# Mutating a nanobody against a UPF0033 domain-containing protein

Target, a UPF0033 domain-containing protein: MKYNLNVKHLFCPMSVIRLSEMIKKIKINDTIEILTTDTGVLHDISAWCKVHGHQVILVNQKTNEIIIFVEKTG

Starting nanobody, numbered sequentially along the chain: DVQLQESGGGSVQAGGSLTLSCTASGLDFEYNNLGWYRQAPGKERELIATITDGGRTYYKDSVQGRFIITRDNTGDNTKSTVTLQMNRLKPEDTAVYYCNTVNILTGKRTWGQGTRVTVSS

Structure prediction before any mutation:
Amino acid sequence: MKYNLNVKHLFCPMSVIRLSEMIKKIKINDTIEILTTDTGVLHDISAWCKVHGHQVILVNQKTNEIIIFVEKTG
Amino acid sequence: DVQLQESGGGSVQAGGSLTLSCTASGLDFEYNNLGWYRQAPGKERELIATITDGGRTYYKDSVQGRFIITRDNTGDNTKSTVTLQMNRLKPEDTAVYYCNTVNILTGKRTWGQGTRVTVSS
């Protein structure tokens, strides 16, 4: 399954909290497309995923947004 | 600094195979995804395949089952090789293929210079 998480204009702690809550609700191998405008959010999401064993599959940086594809793997 | 060196492009008849290779150095390798993009004349550059440091792969739908991306991080924290095996090639696969890396913490990308693939019908 593919899910969407829009965290535009959220600060880093809240973005990670929202991701962690969605991860609890989805199945292993499900993916989340995360939308943010902040490279600090990218850093914290990617670091959180590494710690928790999830994969950051894609990072697409566009003019005003960053799209992060995460797969639950644990 | 990250440096990328591509090889393996060329011309082939439809139905044929080619293998592209890319050596990446200067990586912070557990935080760098490697991948291949392509750009056909007059088209936007598009993602073909990517692979994480943990071996997780992603493929564009039109190449799924025909293309295989692999990555070799042979115990060296300064060098990785990524390979794209392209099978059952079609004329629409004709493009310049670019090796790419992205740092997943920063979003910083590095691109290779590209290697041309031509598939004749």

Nothing was measured; every structure and every effect on binding was predicted by a model.

## 1. R109K

Binder Arg109, in CDR3, hydrogen-bonded to the backbone of target Val59. In this binder, R109K boosted predicted binding, and the variant became the parent. Lys109 only grazed Val59, while binder Thr52 gained packing against target Gln55. These contacts did not clearly explain the improvement.

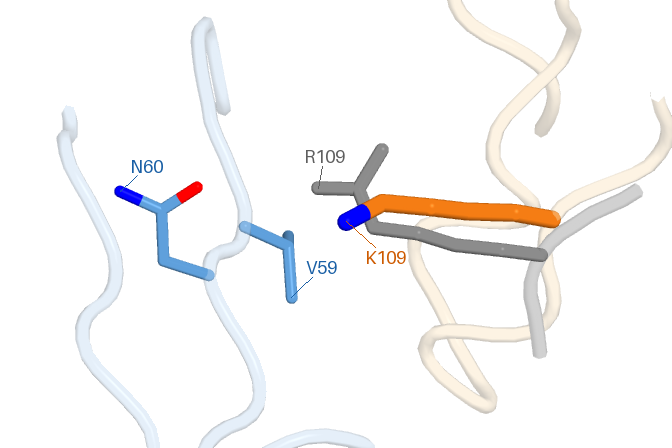
R109K, with the old side chain gray, the new one orange, and target Val59 and Asn60 blue. Dashes in these pictures mark polar contacts in a single prediction; the description keeps to bonds found in a majority of the models.

## 2. K109Y

Binder Lys109 lay just within reach of target Val59. Computationally, the binder carrying K109Y bound far less favorably than the parent. Tyr109 hydrogen-bonded to the target backbone at Val59 and Gln61, but target Lys50 traded its hydrogen bond to binder Glu30 and salt bridge to binder Asp53 for a Glu30 salt bridge. That rearrangement may have outweighed the local gain.

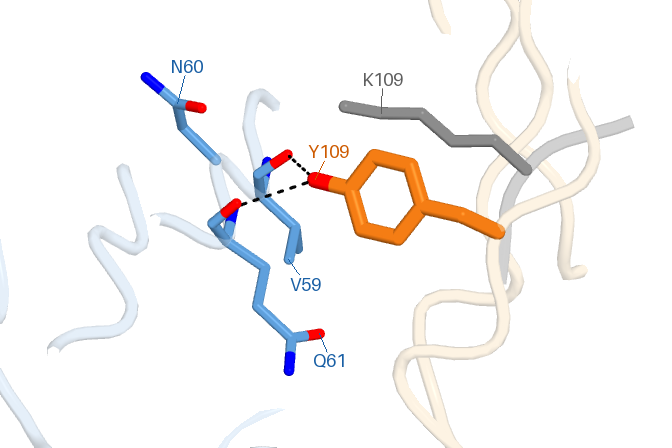
K109Y beside target Val59, Asn60 and Gln61.

## 3. T52S

Binder Thr52, in CDR2, hydrogen-bonded to and packed against target Gln55. T52S yielded a binder predicted to grip much less firmly than the parent. Serine kept the bond but lost the packing, suggesting that threonine's methyl group mattered.

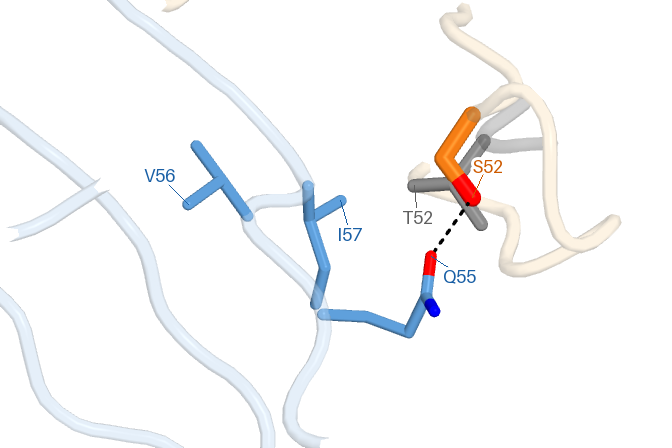
T52S with target Gln55, Val56 and Ile57.

## 4. R56S and T106Y

In CDR2, Arg56 formed a salt bridge with target Glu71, hydrogen-bonded to Asn29 and rested against Gln55 and Thr73. In CDR3, Thr106 skimmed target Leu42 and Gln61. The modelled effect of R56S with T106Y was strongly detrimental. No reliable binding geometry emerged; losing the charge pair was one plausible cause.

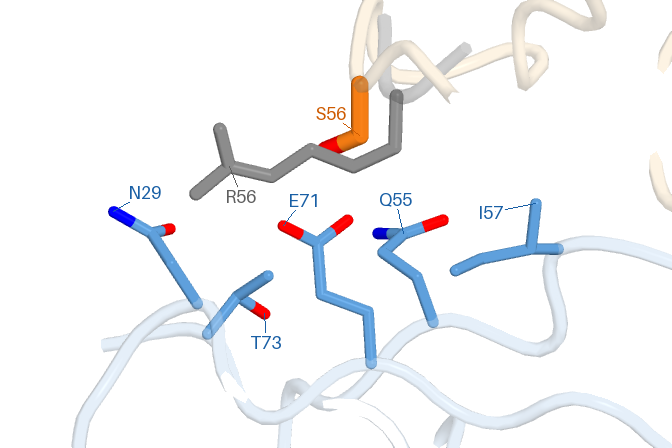
R56S among target Asn29, Gln55, Glu71 and Thr73.

## 5. G54V and I104F

Gly54, in CDR2, brushed target Gln55. Ile104, in CDR3, nestled against target Ser46, Lys50, Val56 and Val59, with a backbone hydrogen bond to Ser46. In the G54V/I104F mutant, predicted binding was greatly diminished. The binder could not be placed with confidence, perhaps because one or both larger side chains crowded the interface.

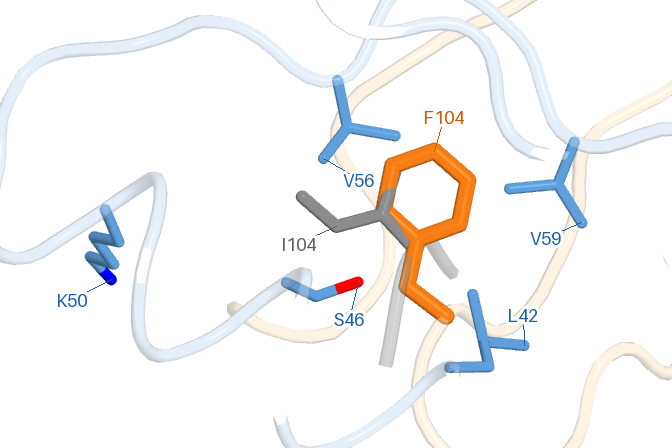
I104F among target Ser46, Lys50, Val56 and Val59.

## 6. L105I

Binder Leu105, in CDR3, lay against His43, Ser46 and Ala47 on a target helix. Here, L105I sharply reduced predicted binding. Isoleucine retained only His43, and binder Glu30 and Thr52 each lost an interaction. Branching nearer the backbone probably suited this helical surface poorly.

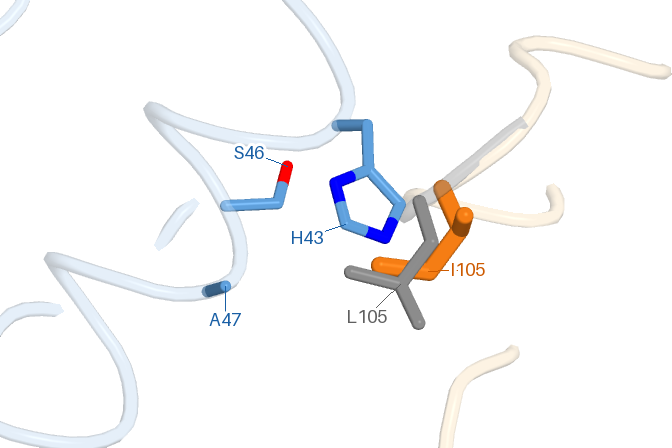
L105I against target His43, Ser46 and Ala47.

## 7. L105F and G107I

Binder Leu105 covered the helix, while Gly107, also in CDR3, lightly touched target Leu42, Val59 and Gln61. Computationally, the binder carrying L105F and G107I bound unfavorably compared with the parent. Phe105 kept the helix contacts and Ile107 packed against target Leu42, Val59, Gln61 and Ile66, but binder Tyr31 left target Lys50. Bulk at either site may have shifted the fit.

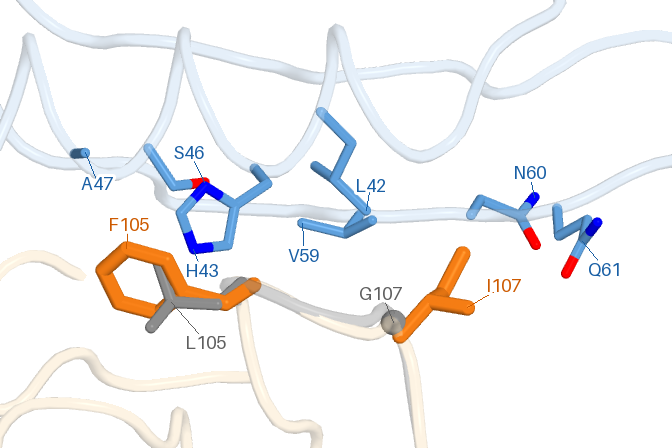
L105F and G107I with target Leu42, His43, Ser46, Ala47, Val59 and Gln61.

## 8. L105Y

The parent still had Leu105 against target His43, Ser46 and Ala47. L105Y yielded a binder expected to grip less firmly. Tyrosine reached the same residues, but target Lys50 lost its existing interactions with binder Glu30, Tyr31 and Asp53, gaining a Glu30 salt bridge instead. An aromatic ring here seemed to disturb the Lys50 neighborhood.

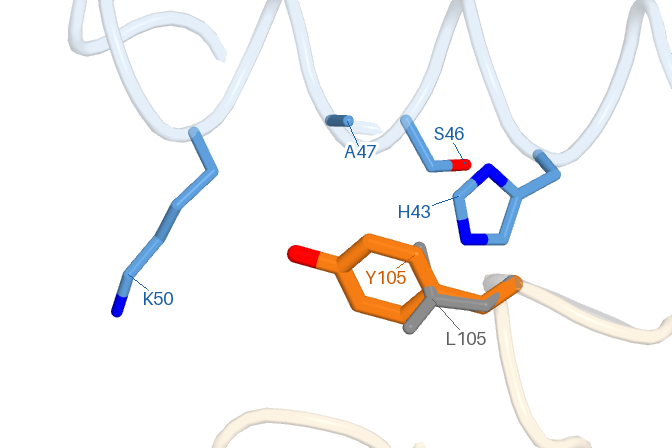
L105Y near target His43, Ser46, Ala47 and Lys50.

## 9. D53S and L105V

Binder Asp53, in CDR2, formed a salt bridge with target Lys50, on the helix that binder Leu105 covered. The predicted effect of D53S with L105V was severely detrimental. The modelled complex was uncertain; the lost charge, the shorter hydrophobic side chain or both could have been responsible.

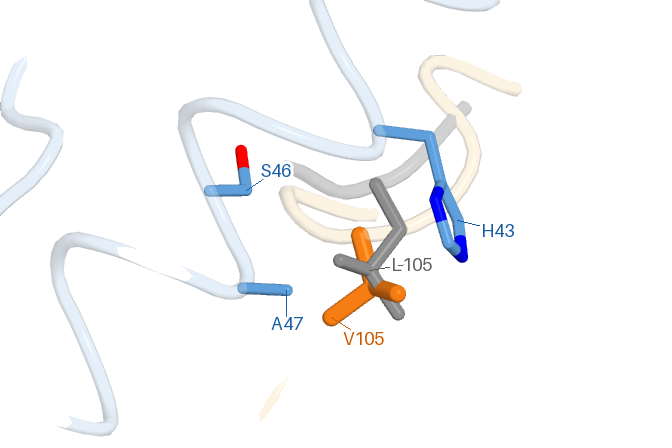
L105V beside target His43, Ser46 and Ala47.

## 10. Y58L

Binder Tyr58, in CDR2, leaned on target Leu58. In the Y58L mutant, predicted binding was roughly preserved, and the parent was retained. The new leucine packed against target Ile57 and Leu58, suggesting that the aromatic ring was dispensable.

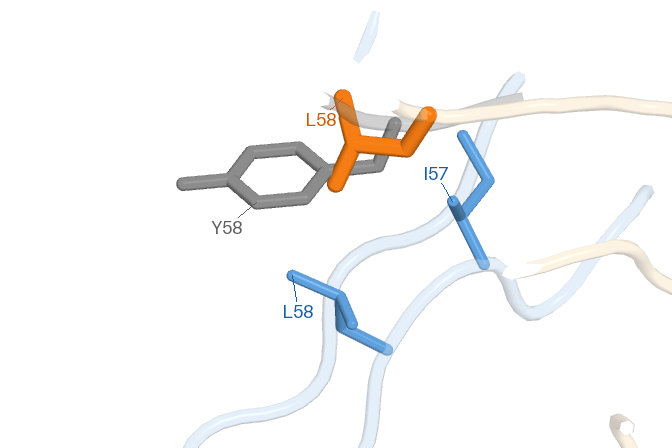
Y58L with target Ile57 and Leu58.

## 11. T50F and K109Y

Binder Thr50, in CDR2, rested on target Leu58, and binder Lys109 grazed target Val59. In this binder, T50F with K109Y greatly reduced predicted binding. No trustworthy contacts could be read. K109Y had already fared badly alone, so the part played by T50F remained unclear.

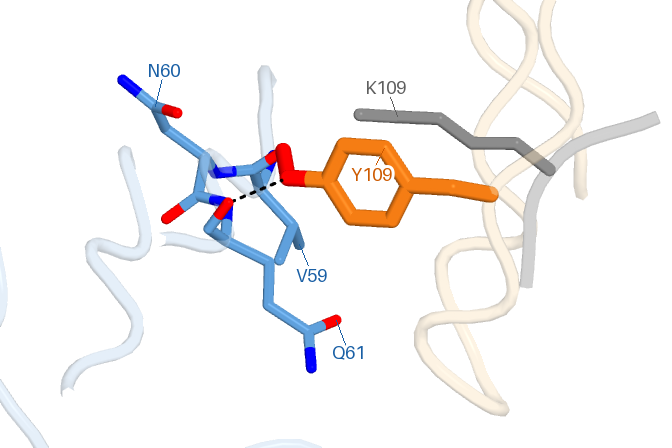
K109Y near target Val59, Asn60 and Gln61.

## 12. T52S and D53W

Binder Thr52 and Asp53 engaged target Gln55 and Lys50, respectively. Computationally, the binder carrying T52S and D53W bound far less favorably than the parent. Its placement was unresolved. Tryptophan could not supply a salt bridge, but T52S alone had been costly enough to explain the result.

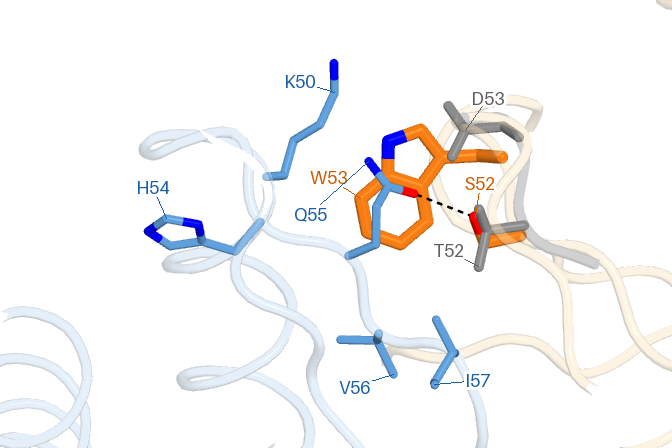
T52S and D53W with target Lys50, His54 and Gln55.

## 13. G54S and I104G

Binder Gly54 scarcely met target Gln55, whereas binder Ile104 spanned the target's helix and strand. G54S with I104G yielded a binder predicted to grip far less firmly. No dependable complex emerged. Removing isoleucine's hydrophobic packing was a likely cause, although neither mutation was tested alone.

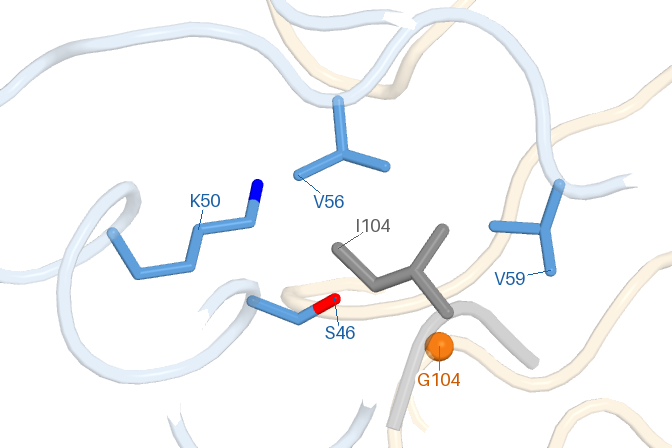
I104G, overlaid on the parent's pose, with target Ser46, Lys50, Val56 and Val59.

## 14. T50N and Y58W

Binder Thr50 and Tyr58 both contacted target Leu58. The computed effect of T50N with Y58W was detrimental. Both replacements kept that contact, and Asn50 added a hydrogen bond to the backbone of target Ile57. Binder Thr52, however, lost its packing against target Gln55. The neutral Y58L variant shared that loss, so the cause remained unclear.

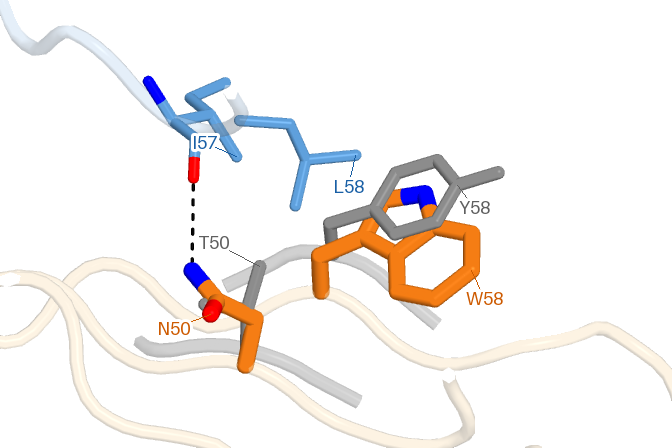
T50N and Y58W beside target Ile57 and Leu58.

## 15. Y58F and G107T

Binder Tyr58 lay on target Leu58, and binder Gly107 skimmed target Leu42, Val59 and Gln61. In the Y58F/G107T mutant, predicted binding was greatly diminished. The binding geometry was unreliable. Since binder position 58 had tolerated leucine, crowding by Thr107 seemed the likelier, though unproven, explanation.

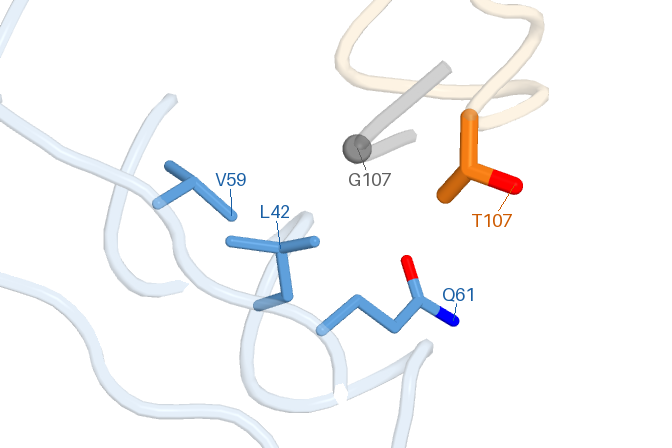
G107T, overlaid on the parent's pose, with target Leu42, Val59 and Gln61.

## 16. L105G

Binder Leu105 reached across target His43, Ser46 and Ala47. In this binder, L105G sharply reduced modelled binding. Glycine made only glancing contact with the helix, and binder Tyr58 came away from target Leu58. Lost packing and a more flexible loop probably both contributed.

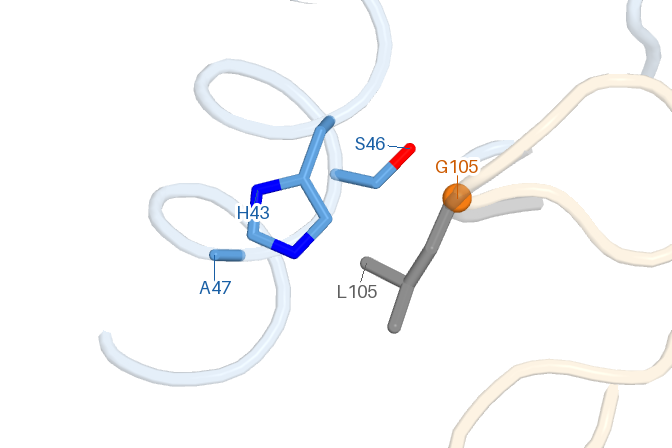
L105G near target His43, Ser46 and Ala47.

## 17. N33I and T52L

Binder Asn33, in CDR1, hydrogen-bonded to the target backbone at Val56 and Ile57, and binder Thr52 to target Gln55. Computationally, the binder carrying N33I and T52L bound much less favorably than the parent. It adopted no convincing orientation, plausibly because nonpolar side chains could not replace those bonds along the strand.

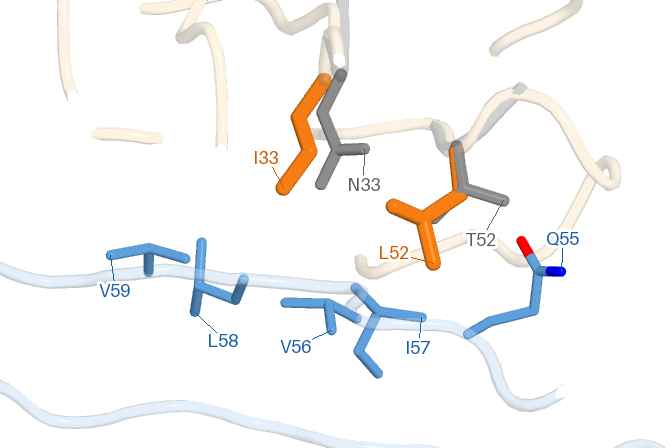
N33I and T52L, overlaid on the parent's pose, with target Gln55, Val56 and Ile57.

## 18. Y31W and G107A

Binder Tyr31, in CDR1, rested on target Lys50, and binder Gly107 brushed target Leu42, Val59 and Gln61. Y31W with G107A yielded a binder predicted to grip more firmly, which became the parent. Trp31 covered target Ala47 and Lys50, and Ala107 packed against target Gln61, although binder Leu105 gave up target Ser46 and Ala47. The broader ring, the added methyl group or both may have improved the fit.

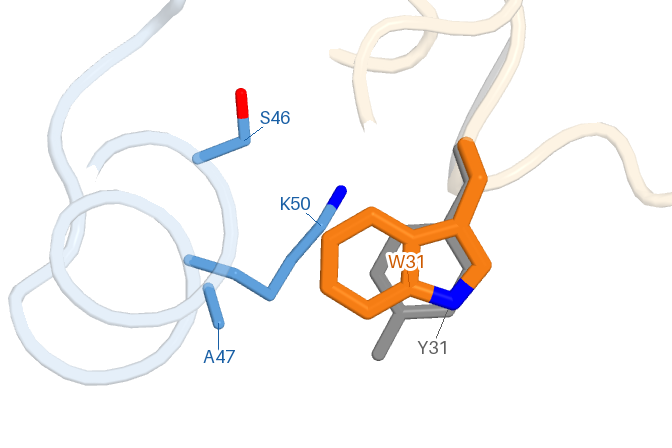
Y31W beside target Ser46, Ala47 and Lys50.

## 19. F29L and Y58E

Binder Phe29, in CDR1, had no consistent target contact, while binder Tyr58 lay on target Leu58. The predicted effect of F29L with Y58E was favorable, and both were kept. Leu29 likewise made no lasting contact, Glu58 only grazed target Ile57, and binder Thr50 left target Leu58. The contacts did not explain the gain.

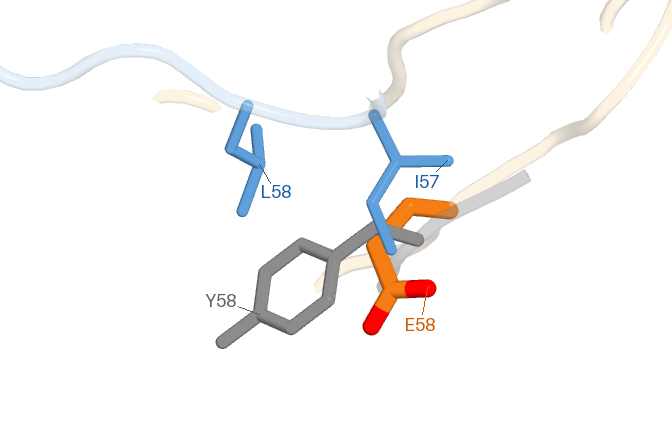
Y58E near target Ile57 and Leu58.

## The final design and what the target wants

The best design combined F29L, Y31W, Y58E, G107A and R109K. It was predicted to bind far better than the starting nanobody, with a confidently modelled interface.

Final sequence: DVQLQESGGGSVQAGGSLTLSCTASGLDLEWNNLGWYRQAPGKERELIATITDGGRTEYKDSVQGRFIITRDNTGDNTKSTVTLQMNRLKPEDTAVYYCNTVNILTAKKTWGQGTRVTVSS

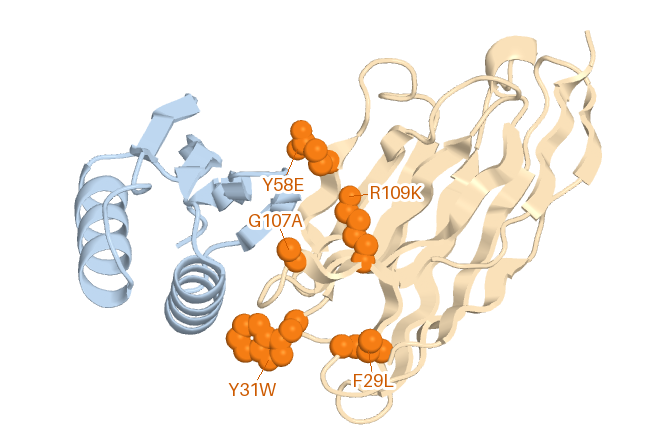
The final complex, with the target pale blue, the binder pale orange and the mutated side chains as orange spheres.

The predictions favored a binder that bridged the target's helix and neighboring strand. Its polar anchors were binder Asn33 on the backbone of target Val56 and Ile57, Thr52 on target Gln55, Glu30 and Asp53 on target Lys50, and Arg56 on target Glu71. Binder Ile104 and Leu105 supplied aliphatic packing. Of these residues, only Thr52 and Leu105 were mutated alone, so their support was strongest.

Around that core, the predictions favored tryptophan at binder position 31 together with a small alanine at 107, and lysine over arginine or tyrosine at 109. Position 58 needed no aromatic ring. They disfavored trimming Thr52 and every replacement tried for Leu105, as well as paired mutations that removed polar anchors, replaced Ile104 or put a branched side chain at 107. Extra contacts alone were a poor guide to better predicted binding.